# Minibinder variants against an Acidihalobacter DUF3579 protein

This site on the DUF3579 domain-containing protein from Acidihalobacter poses a mixed chemical problem. A binder has to cover exposed aromatic side chains, pair with the edge of a strand, and accommodate a polar, positively charged loop. All structures and effects on binding described here came from computation, not experiment.

Target sequence: MNPKYHGKAIVSGYINGRKFRPSNWAERVAESAGIFHADTKIFEYSPYLDPINHPQYGNGLVVDFDALDRDQPGVRDYLIWFIETNNLEVISLDEHDDAPTHEPV

Starting binder sequence: MSEKELKKLAREMLSVLKIKPRKIKVIFLKASKNTEIFRVTYVDKDNDGENLEYTFLAILRKDKKGKYTLQIFLQGIKYYEGGDEEDDDN

The two are predicted to dock like this:
Amino acid sequence: MNPKYHGKAIVSGYINGRKFRPSNWAERVAESAGIFHADTKIFEYSPYLDPINHPQYGNGLVVDFDALDRDQPGVRDYLIWFIETNNLEVISLDEHDDAPTHEPV
Amino acid sequence: MSEKELKKLAREMLSVLKIKPRKIKVIFLKASKNTEIFRVTYVDKDNDGENLEYTFLAILRKDKKGKYTLQIFLQGIKYYEGGDEEDDDN
């Protein structure tokens, strides 16, 4: 079963139990999701990528893949390339609101 | 844009990002009608104090209103082992 890049997820800062280097990789990748507006000198970050320092996943990256696919598909493609090129683990956070006691009602 | 102008633009973006780069280099790669592609490399420390050389592919685009946007894509990271004593950058 190949996990699809969809929903909200964490891209882990560990590969096979070892920290992925460098420690600020997530920030550098988040910058690849942004756009610098040369006329106003404003850097516009994507709201769909958020670098985190997580006790379990280390220096990782919170991603909303569905929002990227909708609003920034080129960034989604770049991020998937980065993940696969570096063999990073993706941990799904989106349980699809499958708490059945609430949603099926 | 000339490489000097592209380097200035890259420095402005990095400054907005609160990055104080060392040994910044810009290399022109390609231009088309509304797009210029160039490479940016620079040295900076990570959160653990490690010196790293970052390589970005930079894409400068001119939109329909004549406004320029710059997008960078991290292409490579490697440890930088040249110290300040090897400081012979331009």

In the 90-residue starting design, helix 1 lay against target Phe36 and Phe43, and strand 4 made backbone hydrogen bonds with target Phe36 and Ala38. Strands 2 and 3, with the loop between them, faced the target loop around Pro22. Each variant was made from the working design, the best one up to that point, and compared with it.

1. Methionine was put in place of Leu74, a strand 4 residue that touched target Arg28 and hydrogen-bonded through its backbone to target Ser32 and Tyr78. With this mutation, the binder was predicted to hold the target about as firmly, and leucine stayed. Methionine kept those contacts and also reached target Phe82. The backbone bonds, available to either residue, may have mattered more than the side chain.

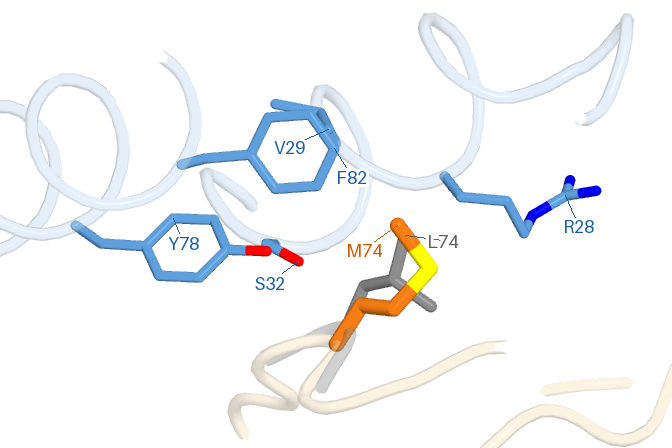
Methionine (orange) in place of binder Leu74 (gray), with target Arg28, Ser32, Tyr78 and Phe82 in blue. Dashes in these pictures mark polar contacts in a single prediction; only those that persist from model to model count as bonds in the text.

2. Tyrosine was put in place of Leu52, which rested on target Pro22 from strand 3. If the binder carried this mutation, its complex was expected to form far more readily, and the variant became the working design. Tyrosine covered target Arg21 as well as Pro22, while binder Ile72 gained contact with target Glu31, and binder Ile77 with target Phe82. A flat aromatic ring probably suited the proline ring and the long arginine side chain better than leucine did.

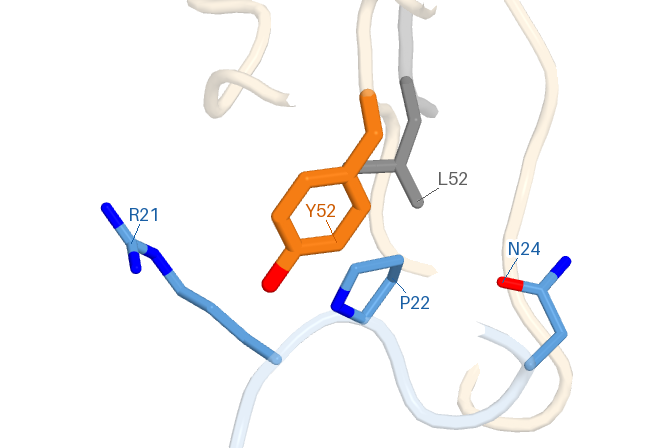
Tyrosine in place of binder Leu52, with target Arg21, Pro22 and Asn24.

3. This variant had tyrosine in place of Glu12, a helix 1 residue that formed a salt bridge with target Lys41. Its predicted affinity was roughly maintained, and the mutation was not kept. Tyrosine lay against target Phe36 and Lys41, so the new packing may have made up for the lost charge pair.

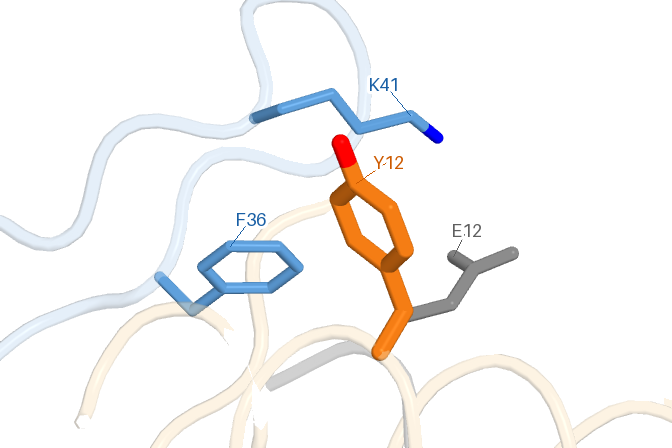
Tyrosine in place of binder Glu12, with target Phe36 and Lys41.

4. Valine was put in place of Leu17, which touched target Glu31 and Phe43 from helix 1. The modelled complex stayed about as stable as before, and leucine was retained. Valine reached the same residues, suggesting that a shorter hydrophobic side chain was enough here.

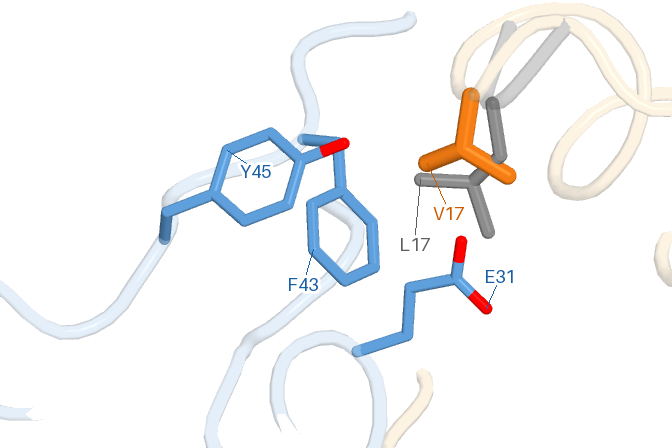
Valine in place of binder Leu17, with target Glu31, Phe43 and Tyr45.

5. Helix 1 received tyrosine in place of Met13, which sat against target Phe36 and Phe43. In summary, the prediction was a neutral change, and it was not carried forward. Tyrosine met both rings and probably gave similar hydrophobic cover. Binder strand 4 gained backbone hydrogen bonds to target Ser32 and Asp39 but lost packing against target Arg28 and Glu31.

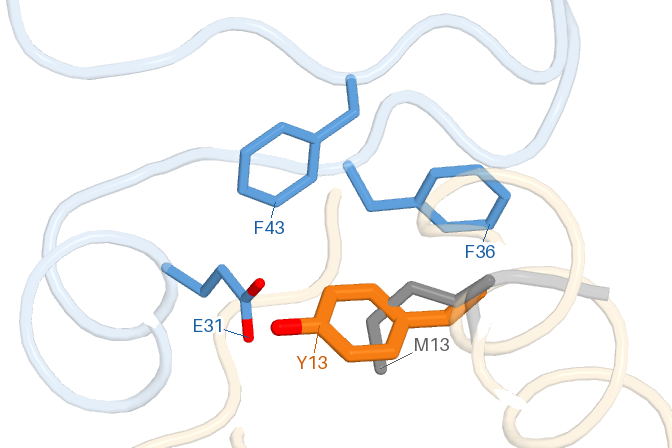
Tyrosine in place of binder Met13, with target Glu31, Phe36 and Phe43.

6. Methionine was put in place of Tyr52, the strand 3 residue covering target Arg21 and Pro22. The prediction: a worse binder, so tyrosine stayed. Methionine touched only target Pro22, as leucine had, although binder Tyr79 picked up contact with target Arg21. This suggested that position 52 needed a broad side chain able to span both target residues.

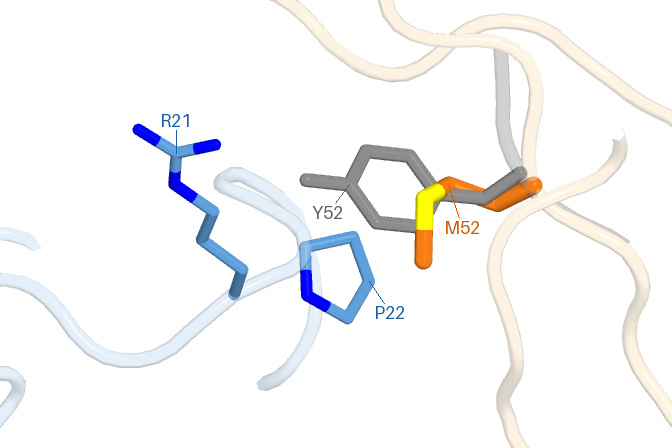
Methionine in place of binder Tyr52, with target Arg21 and Pro22.

7. This variant had alanine in place of Ile77, which contacted target Pro22 and Phe82 from strand 4. With alanine, the binder was predicted to hold the target more firmly, and this became the working design. Alanine kept only the proline contact, but binder Asn47 now lay against target Ser23 and Asn24 and hydrogen-bonded to target Glu27. Removing bulk may have let that binder loop settle closer to the target.

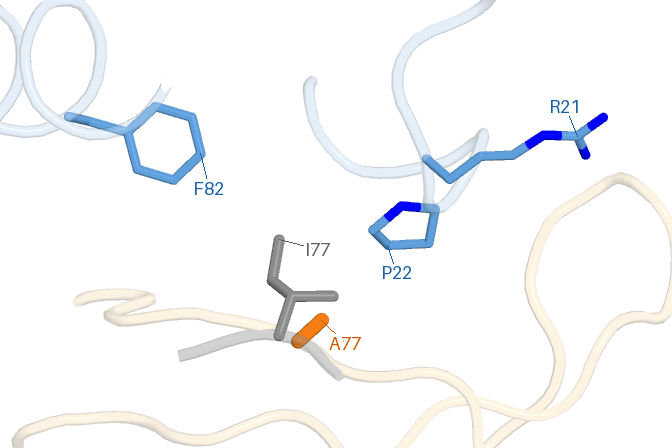
Alanine in place of binder Ile77, with target Arg21, Pro22 and Phe82.

8. Phenylalanine was put in place of binder Tyr52, removing the hydroxyl from the ring that lay on target Arg21 and Pro22. If the binder took this mutation, its complex was expected to form about as readily, so tyrosine remained. Phenylalanine covered the same residues, which pointed to the ring as the useful feature. Nearby, binder Glu50 gained a salt bridge with target Arg21, and binder Asn47 lost its bond to target Glu27.

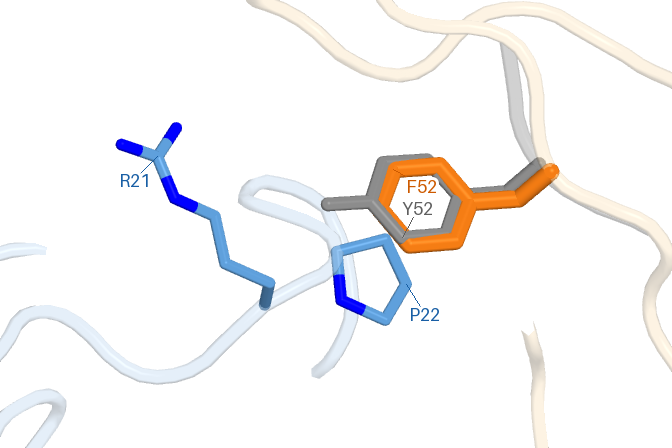
Phenylalanine in place of binder Tyr52, with target Arg21 and Pro22.

9. Strand 2 received isoleucine in place of Asp46, which touched target Pro22 and hydrogen-bonded to the backbone and side chain of target Ser23. The variant's predicted affinity decreased, and it was set aside. Isoleucine only grazed the target loop, and binder Asn47 lost contacts with target Ser23 and Asn24. A hydrocarbon side chain cannot make hydrogen bonds, and their loss probably loosened the neighbouring residue too.

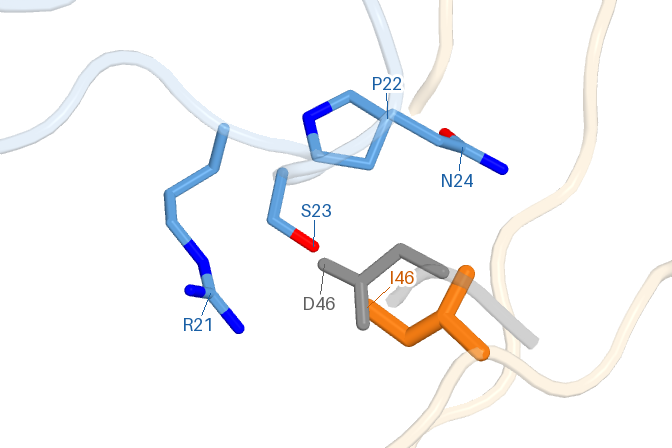
Isoleucine in place of binder Asp46, with target Arg21, Pro22, Ser23 and Asn24.

10. Methionine was put in place of Phe73, a strand 4 residue lying against target Ser32 and Tyr78. The computed complex held together much as before, and phenylalanine stayed. Methionine kept both contacts, so an aromatic ring seemed unnecessary here. Binder Gln71 traded contact with target Ile35 for a hydrogen bond to the backbone of target Ser32.

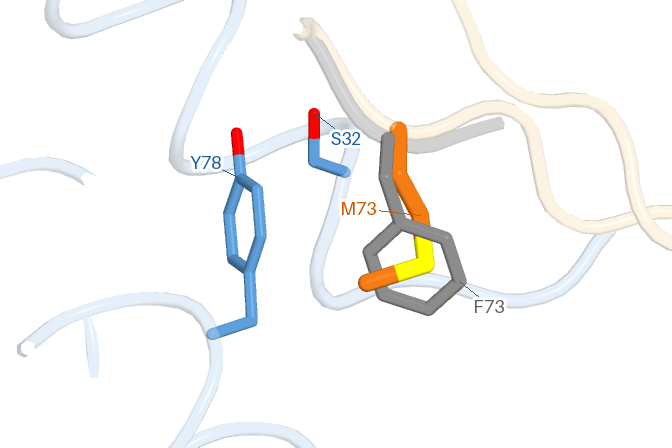
Methionine in place of binder Phe73, with target Ser32 and Tyr78.

11. This variant had asparagine in place of binder Asp46, putting a neutral amide where a carboxylate had bonded to target Ser23. The predicted result was a setback, and aspartate was retained. Despite its similar size, asparagine made little contact with the target loop. Binder Asn47 lost its bond to target Glu27, and binder Asp48 its backbone bond to target Ser23. The position probably depended on the carboxylate, a stronger hydrogen-bond acceptor whose charge also suited the basic loop.

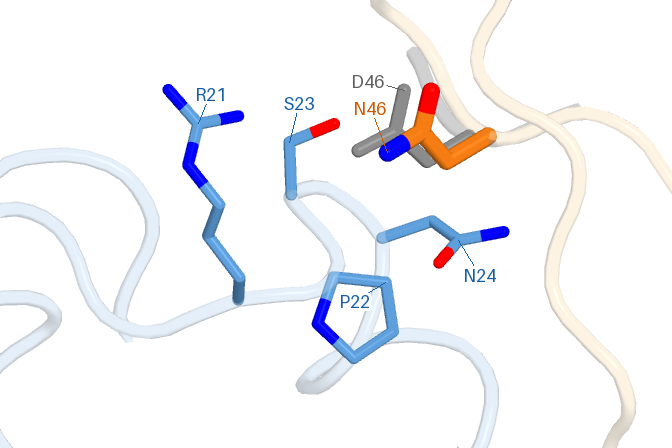
Asparagine in place of binder Asp46, with target Arg21, Pro22, Ser23 and Asn24.

12. Valine in place of Leu17 was tried again, now in a binder carrying Ala77, where the leucine still touched target Glu31 and Phe43. The prediction: essentially no change in binding, so leucine stayed. Valine again preserved both contacts, consistent with some tolerance of size at this helix position.

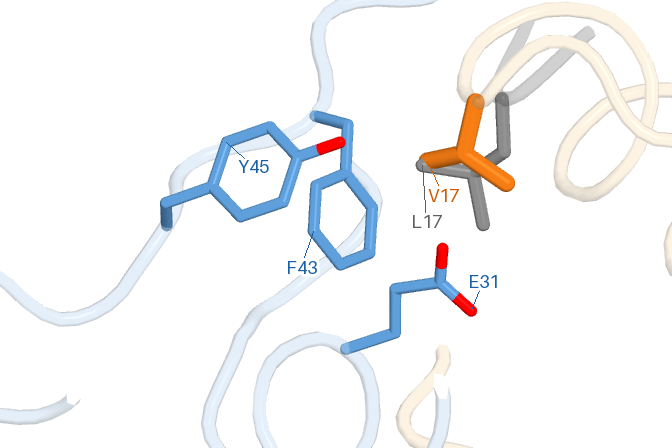
Valine in place of binder Leu17, with target Glu31, Phe43 and Tyr45.

13. Glutamate was put in place of Asp48, a binder loop residue that formed salt bridges with target Lys19 and Arg21 and hydrogen bonds with target Ser23. With glutamate, the modelled binder held the target about as firmly, and the mutation was not adopted. The salt bridges and backbone bond survived, while the side-chain bond to the serine gave way to simple packing. Keeping the negative charge may have made the extra length tolerable.

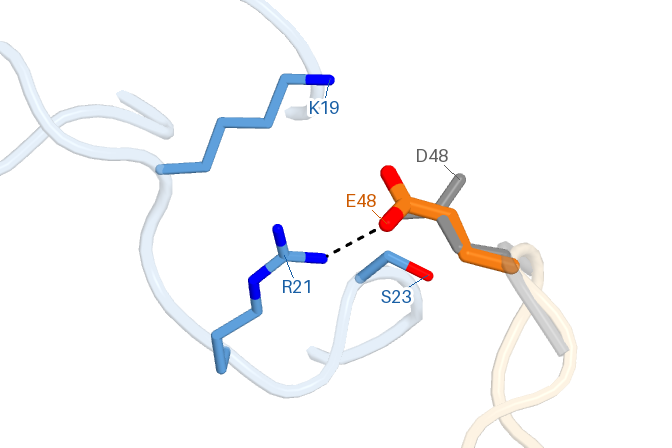
Glutamate in place of binder Asp48, with target Lys19, Arg21 and Ser23.

14. Helix 1 received isoleucine in place of Met13, which lay on target Phe36 and Phe43. If the binder carried this mutation, its complex was expected to form about as readily, so methionine remained. Isoleucine touched both rings, and binder Phe56 gained contact with target Arg28. As with tyrosine at position 13, this aromatic patch appeared to accept different shapes of hydrophobic cover.

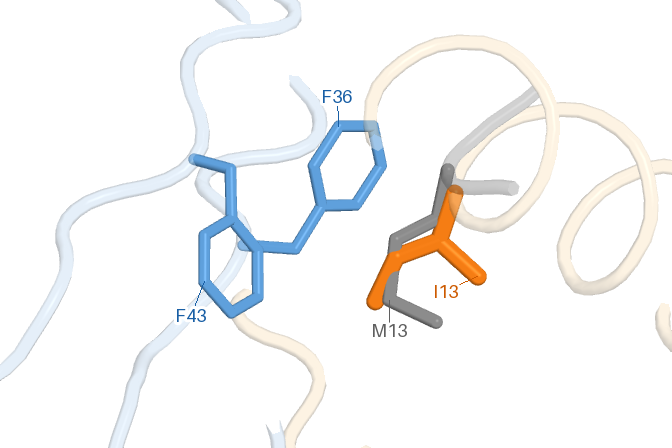
Isoleucine in place of binder Met13, with target Phe36 and Phe43.

15. Valine was put in place of binder Asp46, which sat against target Pro22 and bonded to target Ser23. The variant's computed affinity decreased, and aspartate stayed. Valine hardly met the target loop, and binder Asn47 lost contacts with target Ser23 and Asn24. Like isoleucine and asparagine, valine lacked the carboxylate, the likely common cause.

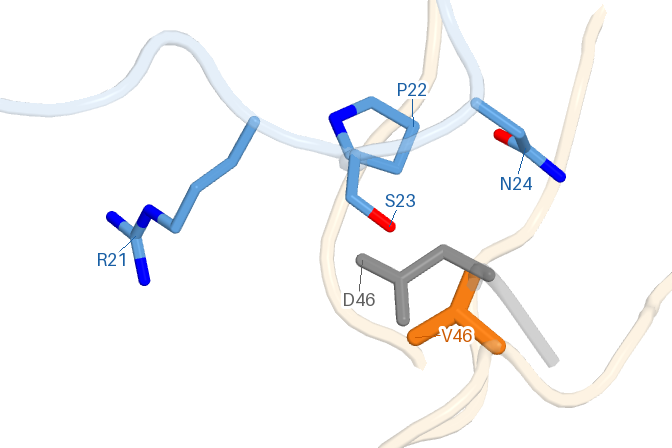
Valine in place of binder Asp46, with target Arg21, Pro22, Ser23 and Asn24.

16. This variant had threonine in place of Phe56, a strand 3 residue that only brushed target Arg28. The complex was predicted to stay about as stable as before, and the working design was unchanged. Threonine made no lasting contact with the target, and binder Asn47 and Tyr54 lost some packing. Position 56 probably lay too near the margin of the interface to matter much.

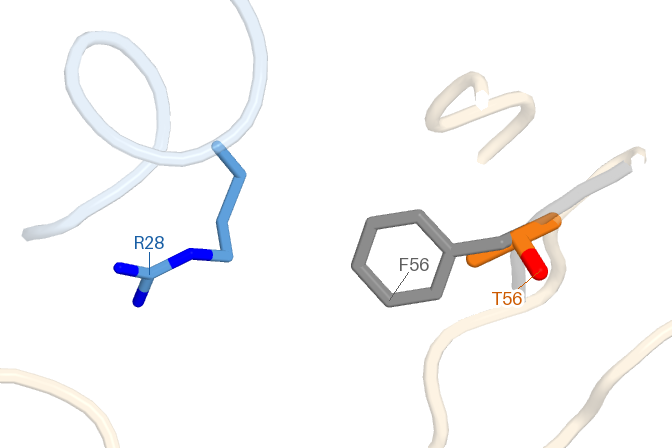
Threonine in place of binder Phe56, with target Arg28.

The best design overall carried tyrosine in place of Leu52 and alanine in place of Ile77. It was predicted to bind far better than the starting design, and its interface was modelled with confidence.

Final binder sequence: MSEKELKKLAREMLSVLKIKPRKIKVIFLKASKNTEIFRVTYVDKDNDGENYEYTFLAILRKDKKGKYTLQIFLQGAKYYEGGDEEDDDN

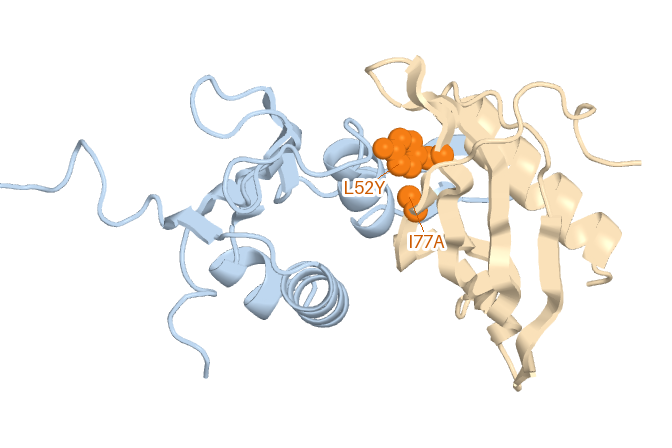
The whole final complex, with the target in pale blue, the binder in pale orange, and binder Tyr52 and Ala77 as orange spheres.

The predictions favored a close fit to the target loop from Lys19 to Asn24. On the binder, that meant tyrosine or phenylalanine at position 52 to cover target Arg21 and Pro22, aspartate at 46 to hydrogen-bond to target Ser23, and the small alanine at 77. Either acidic residue at binder position 48 paired with target Lys19 and Arg21.

The rest of the modelled interface relied largely on backbone hydrogen bonds from binder Tyr68, Leu70, Ile72 and Leu74, and on helix 1 covering target Phe36 and Phe43. Binder positions 13, 17, 73 and 74 accepted the other largely hydrophobic side chains tried, without clear gain. The predictions argued against leucine or methionine at 52, the bulkier isoleucine at 77, and uncharged replacements for Asp46, even one as similar as asparagine.